# Shaping a nanobody against a PaREP1 family protein

Our target is a PaREP1 family protein from Vulcanisaeta, or possibly one domain of it. The site we are looking at is helical, with hydrophobic side chains lying among acidic and basic ones.

Here is the target: MSSEEIINKARELVIKLRTAEELVRSGKLDDGIKLFREATKEAKEAKLFDNYIAIIRRVRRLINETRARQARSAAKQETKAGEGKA

And here is the starting nanobody: QLQLVETGGGLVKPGGSLRLSCVVSGFSVSTSFMAWVRQAPGKELEWVSTIFPEINLTYYEDSVRGRFTISTDNAKNTLYLQMSSLKPEDTAVYYCARLLGRGPHGGLRYDPWGQGTQVTVSS

The two are predicted to dock like this:
């Protein structure tokens, strides 16, 4: 594999991780998670995972925070629905 | 409005050292893919080194590996090339540039480019 191919592959992986992050921020959580998992797998296969660890941790934190926020919103909606059924 | 300005070139004897600097304005070095590319007299452009500062990943052309070190100072928005054990064949104009991606024919595409700084290695 040429140096140009390796460099471009590394660049594409950074773009995928940034795209996954933007999908999560824009409310497309499931699409963001799917792309994040694909990019993380690609980084491991290319033996570059340690190089991307800072970005991977950042995107994972955002996913976890978004899931927690959605779980709190779902619990609040369930409480309101229970109150309405009496 | 995008600007790259190289400095630090000069005349040096074989075995000597130089540090090139590239001050960047208009975009952030820390989130960009940055490179050094050189052109020897009468020769085509030759890629030297690339850095992805966000992931601290570096690549070097075989002939400079172990002699050159690419780095950044993100607070100063500046790219560096530390050159050691310089040889006459390192004589060239050195450019810093931002990597945009793959060109039409599969090579790497850069935009913008700096104006270049001359490095001359001669006894």
């Amino acid at each position: 594999m040429s140096s140009e191919e390796i460099i471009n592959k590394a660049r594409e992986l950074v773009i995928k991780l940034r795209t996954a992050e933007e999908l999560v921020r824009s409310g497309k959580l499931d699409d963001g998670i799917k792309l994040f998992r694909e990019a993380t797998k690609e980084a491991k296969e290319a033996k570059l995972f340690d190089n991307y660890i800072a970005i991977i941790r950042r995107v994972r934190r955002l996913i976890n925070e978004t899931r927690a926020r959605q779980a709190r919103s779902a619990a609040k909606q369930e409480t309101k629905a229970g109150e309405g059924k009496a | 409005q995008l600007q790259l300005v190289e400095t630090g070139g000069g005349l040096v004897k074989p075995g000597g050292s130089l540090r090139l600097s590239c001050v960047v304005s208009g975009f952030s070095v820390s989130t960009s893919f940055m490179a050094w590319v050189r052109q020897a007299p009468g020769k085509e452009l030759e890629w030297v080194s690339t850095i992805f500062p966000e992931i601290n990943l570096t690549y070097y052309e075989d002939s400079v590996r172990g002699r050159f070190t690419i780095s950044t100072d993100n607070a100063k928005n500046t790219l560096y090339l530390q050159m050691s054990s310089l040889k006459p064949e390192d004589t060239a104009v050195y450019y810093c540039a931002r990597l945009l991606g793959r060109g039409p024919h599969g090579g790497l595409r850069y935009d913008p480019w700096g104006q270049g700084t001359q490095v001359t290695v001669s006894s």

Every structure and outcome that follows is a model's prediction, plausible but untested by experiment. Residues are numbered sequentially along each chain, without an antibody numbering scheme.

At the outset, the binder's CDR1 rests Phe33 against target Arg11 and Val14. In CDR2, Glu54 pairs with target Arg18 and Arg58, while CDR3 reaches target Glu4, Ile7, Asn8 and Arg11. We compare each mutant with the baseline, meaning the best design so far.

## 1. T31S

Benchmarked against the baseline, the T31S mutant ranks about equally for predicted binding. In CDR1, Thr31 hydrogen-bonds through its backbone to target Arg18, which serine only grazes. Elsewhere, binder Arg102 gains a salt bridge to target Glu12, and binder Gly107 a backbone hydrogen bond to target Asn8, perhaps in compensation. We keep threonine.

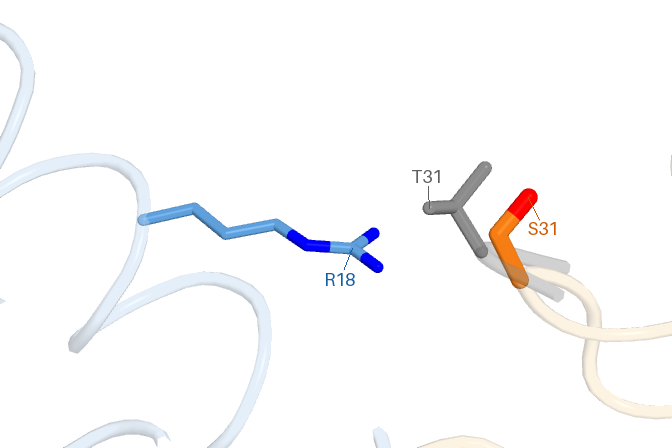
T31S beside target Arg18, with the old side chain in gray, the new one in orange and target residues in blue. Here and below, any dashes link polar atoms that lie close in one sampled model; some don't hold up in repeat predictions, and the text doesn't count them.

## 2. L108A

With L108A, predicted binding holds steady. Leu108 in CDR3 lies against target Glu4 and Ile7, whereas alanine reaches only Glu4. Binder Arg102 meanwhile picks up salt bridges to target Glu5 and Glu12, which may offset the lost packing. Leucine stays.

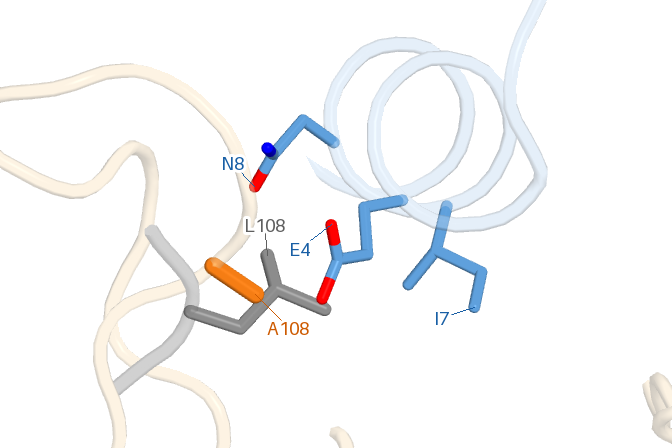
L108A with target Glu4, Ile7 and Asn8.

## 3. F52E

Should F52E be made, recognition of the target is expected to deteriorate. Phe52 in CDR2 has no consistent target contact in the baseline, and the mutant cannot be placed reliably, so contacts do not explain this. Perhaps the ring supports the binding surface in a way a carboxylate cannot.

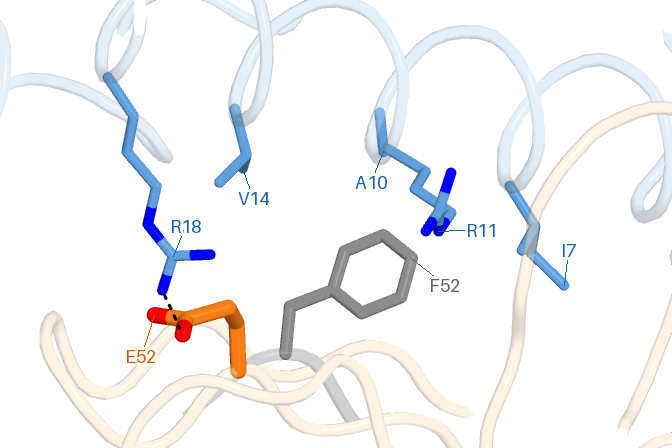
F52E with target Ile7, Ala10, Arg11, Val14 and Arg18.

## 4. L108Y

In terms of predicted binding, L108Y makes the binder inferior to the baseline. Leucine fits against target Glu4 and Ile7, but with tyrosine no dependable arrangement emerges. Since alanine is tolerated here, we might suspect that the rigid ring is too bulky.

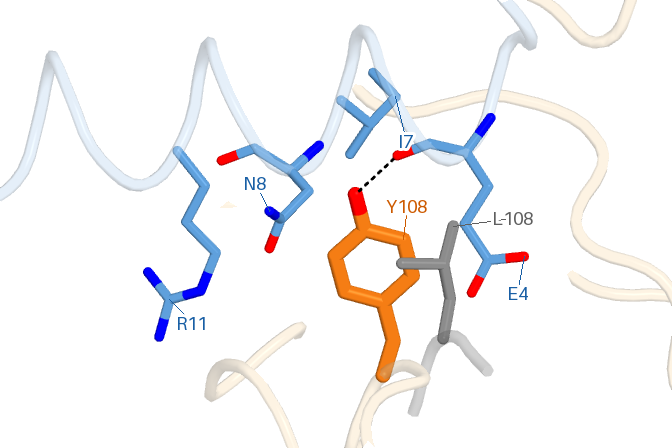
L108Y with target Glu4, Ile7, Asn8 and Arg11.

## 5. F33V

F33V gives a worse binder, by prediction. The binder's Phe33 offers a broad face to target Val14 and the long side chain of Arg11. Valine probably cannot span that surface, although the mutant's position is too uncertain for us to read its contacts.

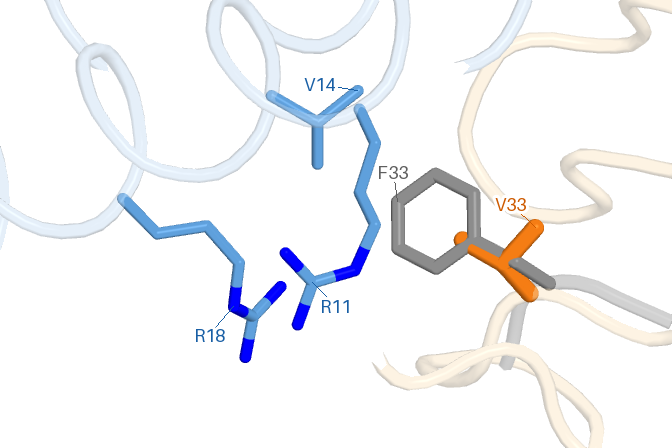
F33V with target Arg11, Val14 and Arg18.

## 6. F52W

Set against the baseline, the F52W mutant ranks far lower for predicted binding. We have neither a persistent contact for binder Phe52 nor a trustworthy mutant complex to explain it. Aromatic character alone seems insufficient, and the larger indole may simply not fit.

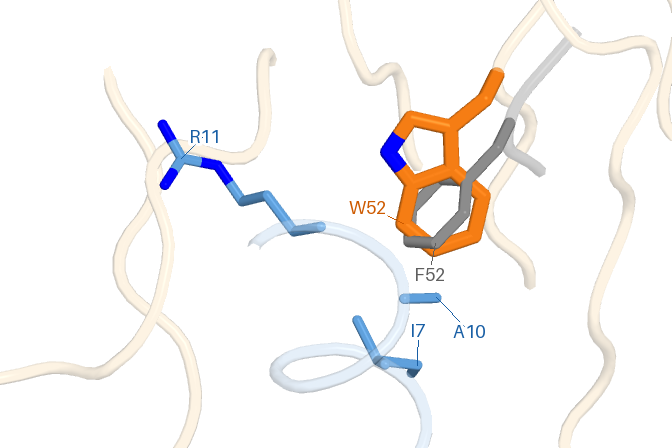
F52W with target Ile7, Ala10 and Arg11.

## 7. L108D

With L108D, modelled binding weakens sharply. The mutant finds no convincing placement, but consider what the binder's leucine touches: target Glu4 and Ile7. Aspartate would bring a negative charge up to another acid and a hydrophobic side chain, plausibly suiting neither.

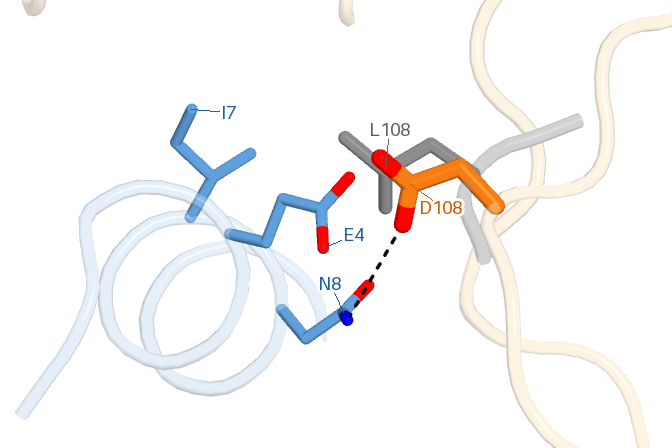
L108D with target Glu4, Ile7 and Asn8.

## 8. E54L

Should we make E54L, recognition is predicted to deteriorate severely. Glu54 in CDR2 forms salt bridges with target Arg18 and Arg58, and leucine has no charge to offer them. That loss is the likely cause, though how the mutant would sit is unresolved.

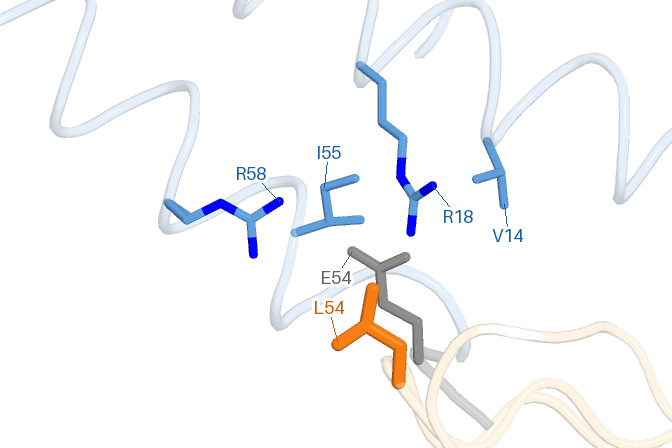
E54L with target Val14, Arg18, Ile55 and Arg58.

## 9. L99E

For binding the target, L99E is expected to leave the design inferior to the baseline. Leu99 in CDR3 leans on target Arg11. You might imagine glutamate forming a salt bridge there, yet no well-defined complex appears. The position may need nonpolar contact with the arginine's hydrocarbon stem.

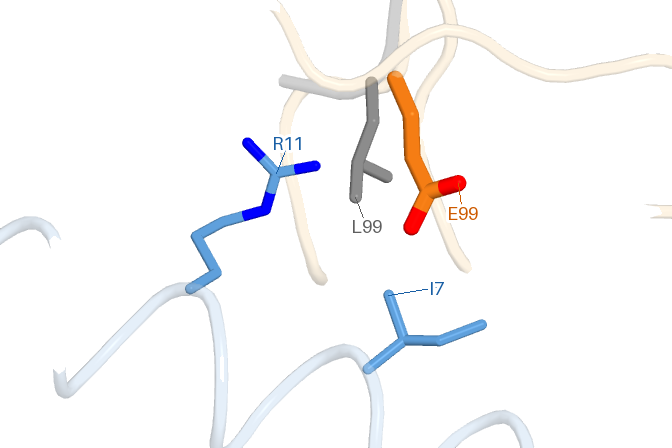
L99E with target Ile7 and Arg11.

## 10. L100R

L100R yields a better predicted binder. This CDR3 position keeps its backbone hydrogen bond to target Arg11. The gains come farther along the loop, where Arg102 forms salt bridges with target Glu5 and Glu12, and the Gly107 backbone hydrogen-bonds to target Asn8.

The replacement may favor a loop shape that presents these groups well. However, the same contacts turn up in T31S or L108A without a net benefit, so they are at most a partial explanation. We carry L100R forward as the new baseline.

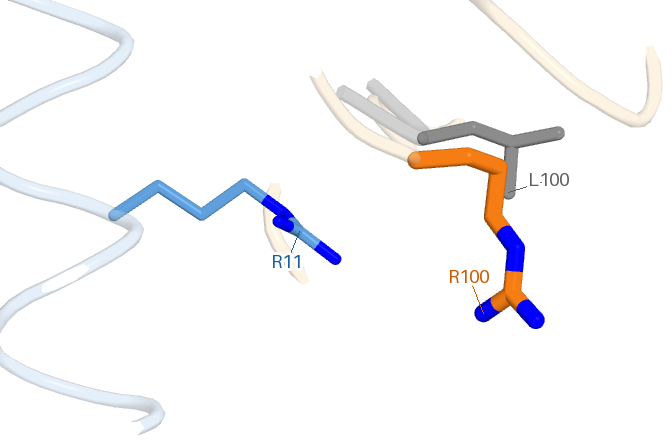
L100R with target Arg11.

## 11. L99F

Compared with this new baseline, the L99F mutant ranks lower for computed binding. The ring extends leucine's contact with target Arg11 to Ile7 and Asn8. But binder Phe52, which in this baseline lies against target Ile7, Ala10 and Arg11, shifts to Val14, and binder Arg100 comes close to the like-charged target Arg11. Crowding and repulsion may outweigh the added contact.

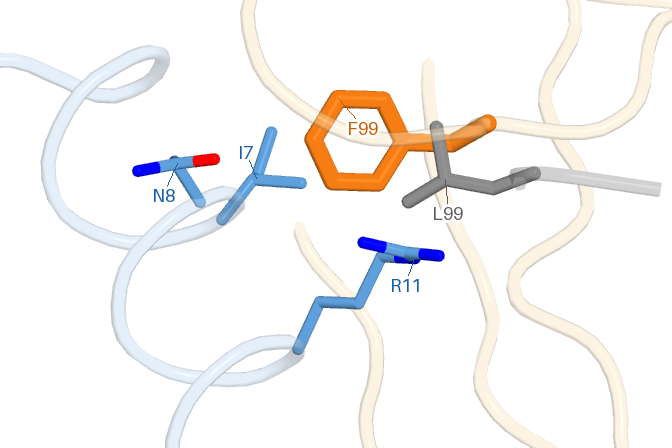
L99F with target Ile7, Asn8 and Arg11.

## 12. R102S

With R102S, predicted binding weakens greatly. Arg102 in CDR3 rests on target Asn8 while pairing with Glu5 and Glu12. Serine hydrogen-bonds to Asn8 but gives up the salt bridges, and some CDR2 packing is lost too. A short, neutral side chain seems a poor substitute at this acidic patch.

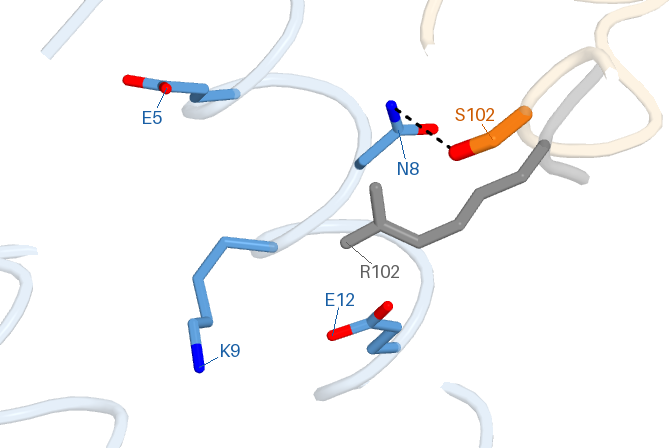
R102S with target Glu5, Asn8, Lys9 and Glu12.

## 13. L108Y

Should L108Y be made with Arg100 now in place, recognition is expected to deteriorate markedly. Tyrosine retains leucine's contacts with target Glu4 and Ile7, and even hydrogen-bonds to the Glu4 backbone. Yet binder Phe52 leaves target Ile7 and Ala10, and binder Phe33 leaves target Val14. Accommodating the ring apparently disturbs the packing elsewhere.

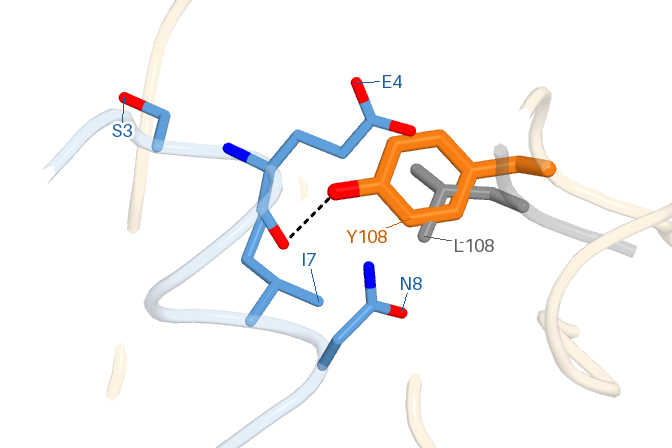
L108Y with target Ser3, Glu4, Ile7 and Asn8.

## 14. E54Y

In modelled binding, E54Y makes the design far inferior to the baseline. Binder Glu54 pairs with target Arg18 and Arg58 and touches target Ile55, while the mutant has no reliable docking. With tyrosine faring like leucine, the missing negative charge is the simplest reading.

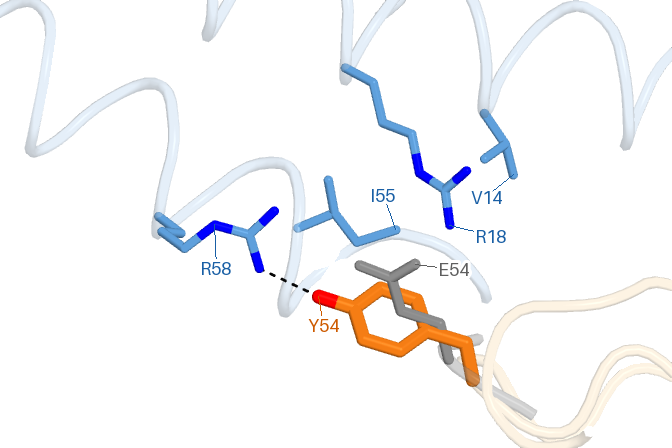
E54Y with target Val14, Arg18, Ile55 and Arg58.

## 15. I55N

I55N comes out as a worse predicted binder. The binder's Ile55, in CDR2, nestles among target Val14, Asn51, Tyr52 and the target's own Ile55. Asparagine keeps Tyr52 and hydrogen-bonds to the Asn51 backbone, but loses the aliphatic partners. The polar bond probably fails to repay that hydrophobic contact.

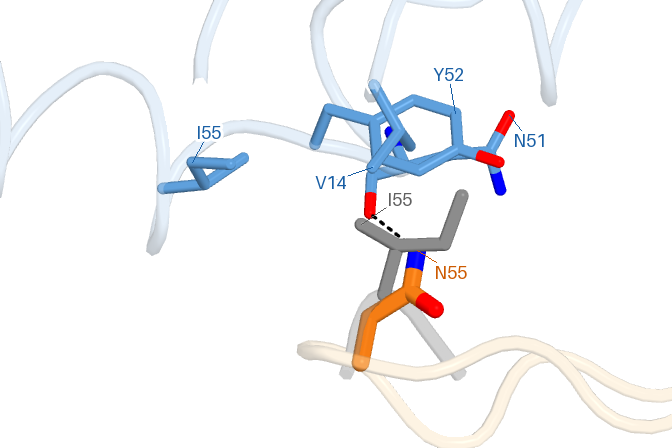
Binder I55N with target Val14, Asn51, Tyr52 and Ile55.

## 16. R102G

Benchmarked against the baseline, the R102G mutant ranks far lower for predicted binding. Glycine makes a backbone hydrogen bond to target Asn8, but the salt bridges to Glu5 and Glu12 vanish, and binder Phe52 slides toward target Val14 and Arg18. As with serine, arginine's reach and charge appear to be missed.

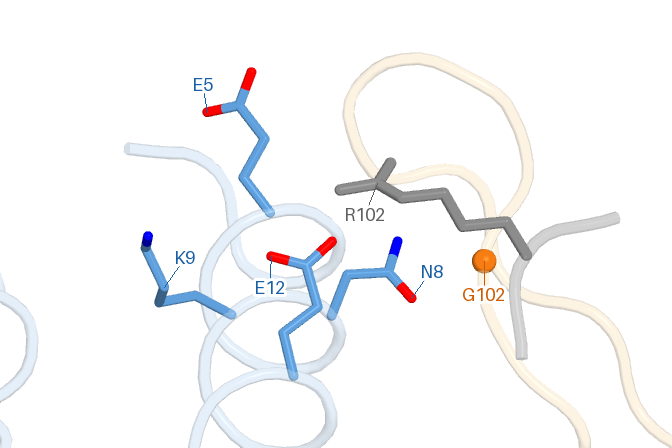
R102G with target Glu5, Asn8, Lys9 and Glu12.

## 17. F33L

With F33L, computed binding falls steeply. In this baseline, binder Phe33 covers target Arg11, Val14 and Arg18, and leucine retains only Arg11. Binder Phe52 also trades its usual partners for target Val14. Hydrophobicity seems inadequate here without the ring's breadth.

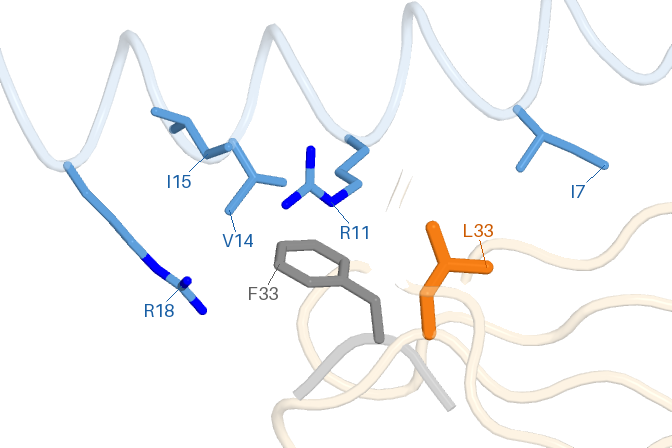
F33L with target Ile7, Arg11, Val14, Ile15 and Arg18.

## 18. I55V

Should I55V be made, recognition is predicted to improve greatly. Valine, one carbon smaller than the binder's isoleucine, still meets target Val14, Tyr52 and Ile55 but releases Asn51. Next door, binder Asn56 gains a backbone hydrogen bond to that Asn51, and binder Leu57 gains contact with target Leu48 and Tyr52.

Trimming the side chain plausibly lets CDR2 settle closer while preserving the hydrophobic contact that asparagine sacrifices. I55V joins L100R in the baseline.

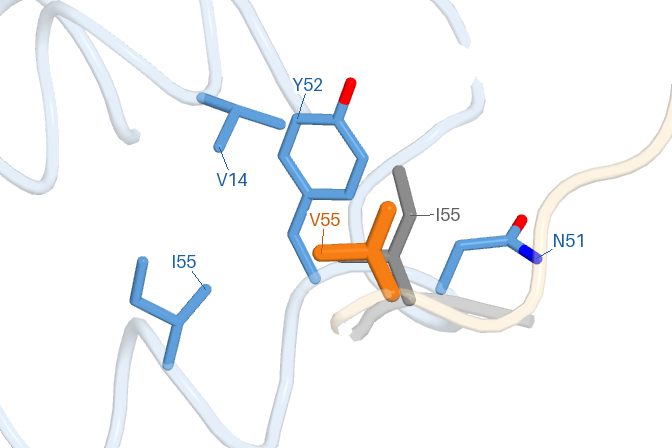
Binder I55V with target Val14, Asn51, Tyr52 and Ile55.

## 19. F33P

In terms of predicted binding, F33P leaves the design far inferior to the baseline. Binder Phe33 now spans target Arg11, Val14 and Ile15, whereas proline makes no lasting contact. The bond from binder Asn56 to target Asn51 also disappears. Proline removes the ring's broad surface and may distort CDR1 as well, so we keep phenylalanine.

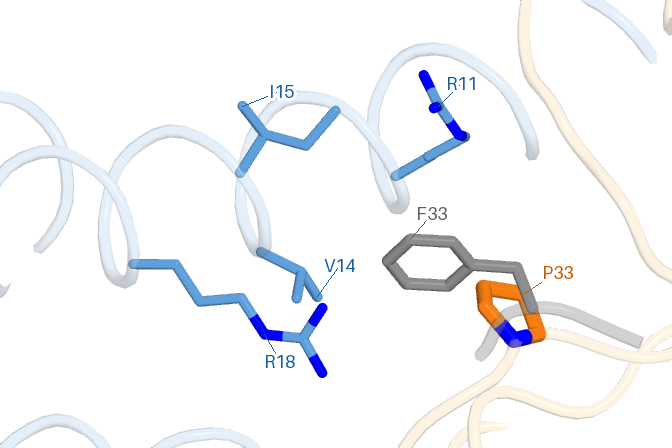
F33P with target Arg11, Val14, Ile15 and Arg18.

## What this target wants

Our best design carries L100R and I55V. It ranks far above the start for predicted binding, and its interface is modelled with confidence.

Here is its sequence: QLQLVETGGGLVKPGGSLRLSCVVSGFSVSTSFMAWVRQAPGKELEWVSTIFPEVNLTYYEDSVRGRFTISTDNAKNTLYLQMSSLKPEDTAVYYCARLRGRGPHGGLRYDPWGQGTQVTVSS

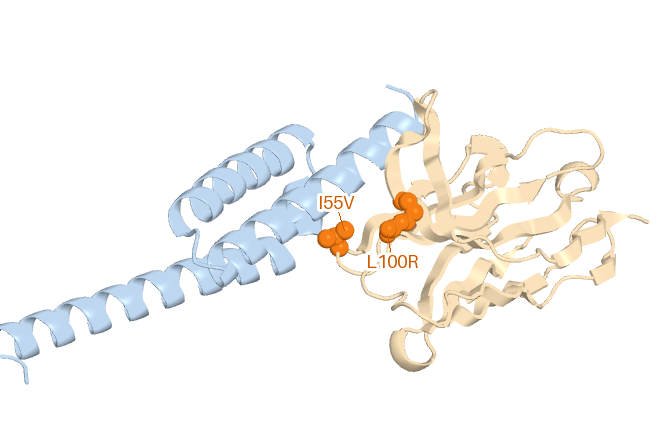
The whole final complex, with the target in pale blue, the binder in pale orange and the L100R and I55V side chains as orange spheres.

So what should you take away? The predictions favor a hydrophobic center flanked by matched charges. On the binder, that means acidic Glu54 facing target Arg18 and Arg58, and long, basic Arg102 facing target Glu5 and Glu12. Arginine is also preferred to leucine at binder position 100, possibly through its effect on the loop.

In the center, they favor phenylalanine at binder positions 33 and 52, leucine at 99, compact valine at 55, and leucine or alanine at 108. Binder Trp47, Thr50 and Tyr59 add packing around target Ile7, though no replacement tests them.

The predictions argue against neutralizing binder positions 54 or 102, removing the aromatic ring at 33, making 55 polar, or putting acids or larger rings at 52, 99 or 108. On this surface, a new hydrogen bond seems a poor trade when it costs established packing or a salt bridge.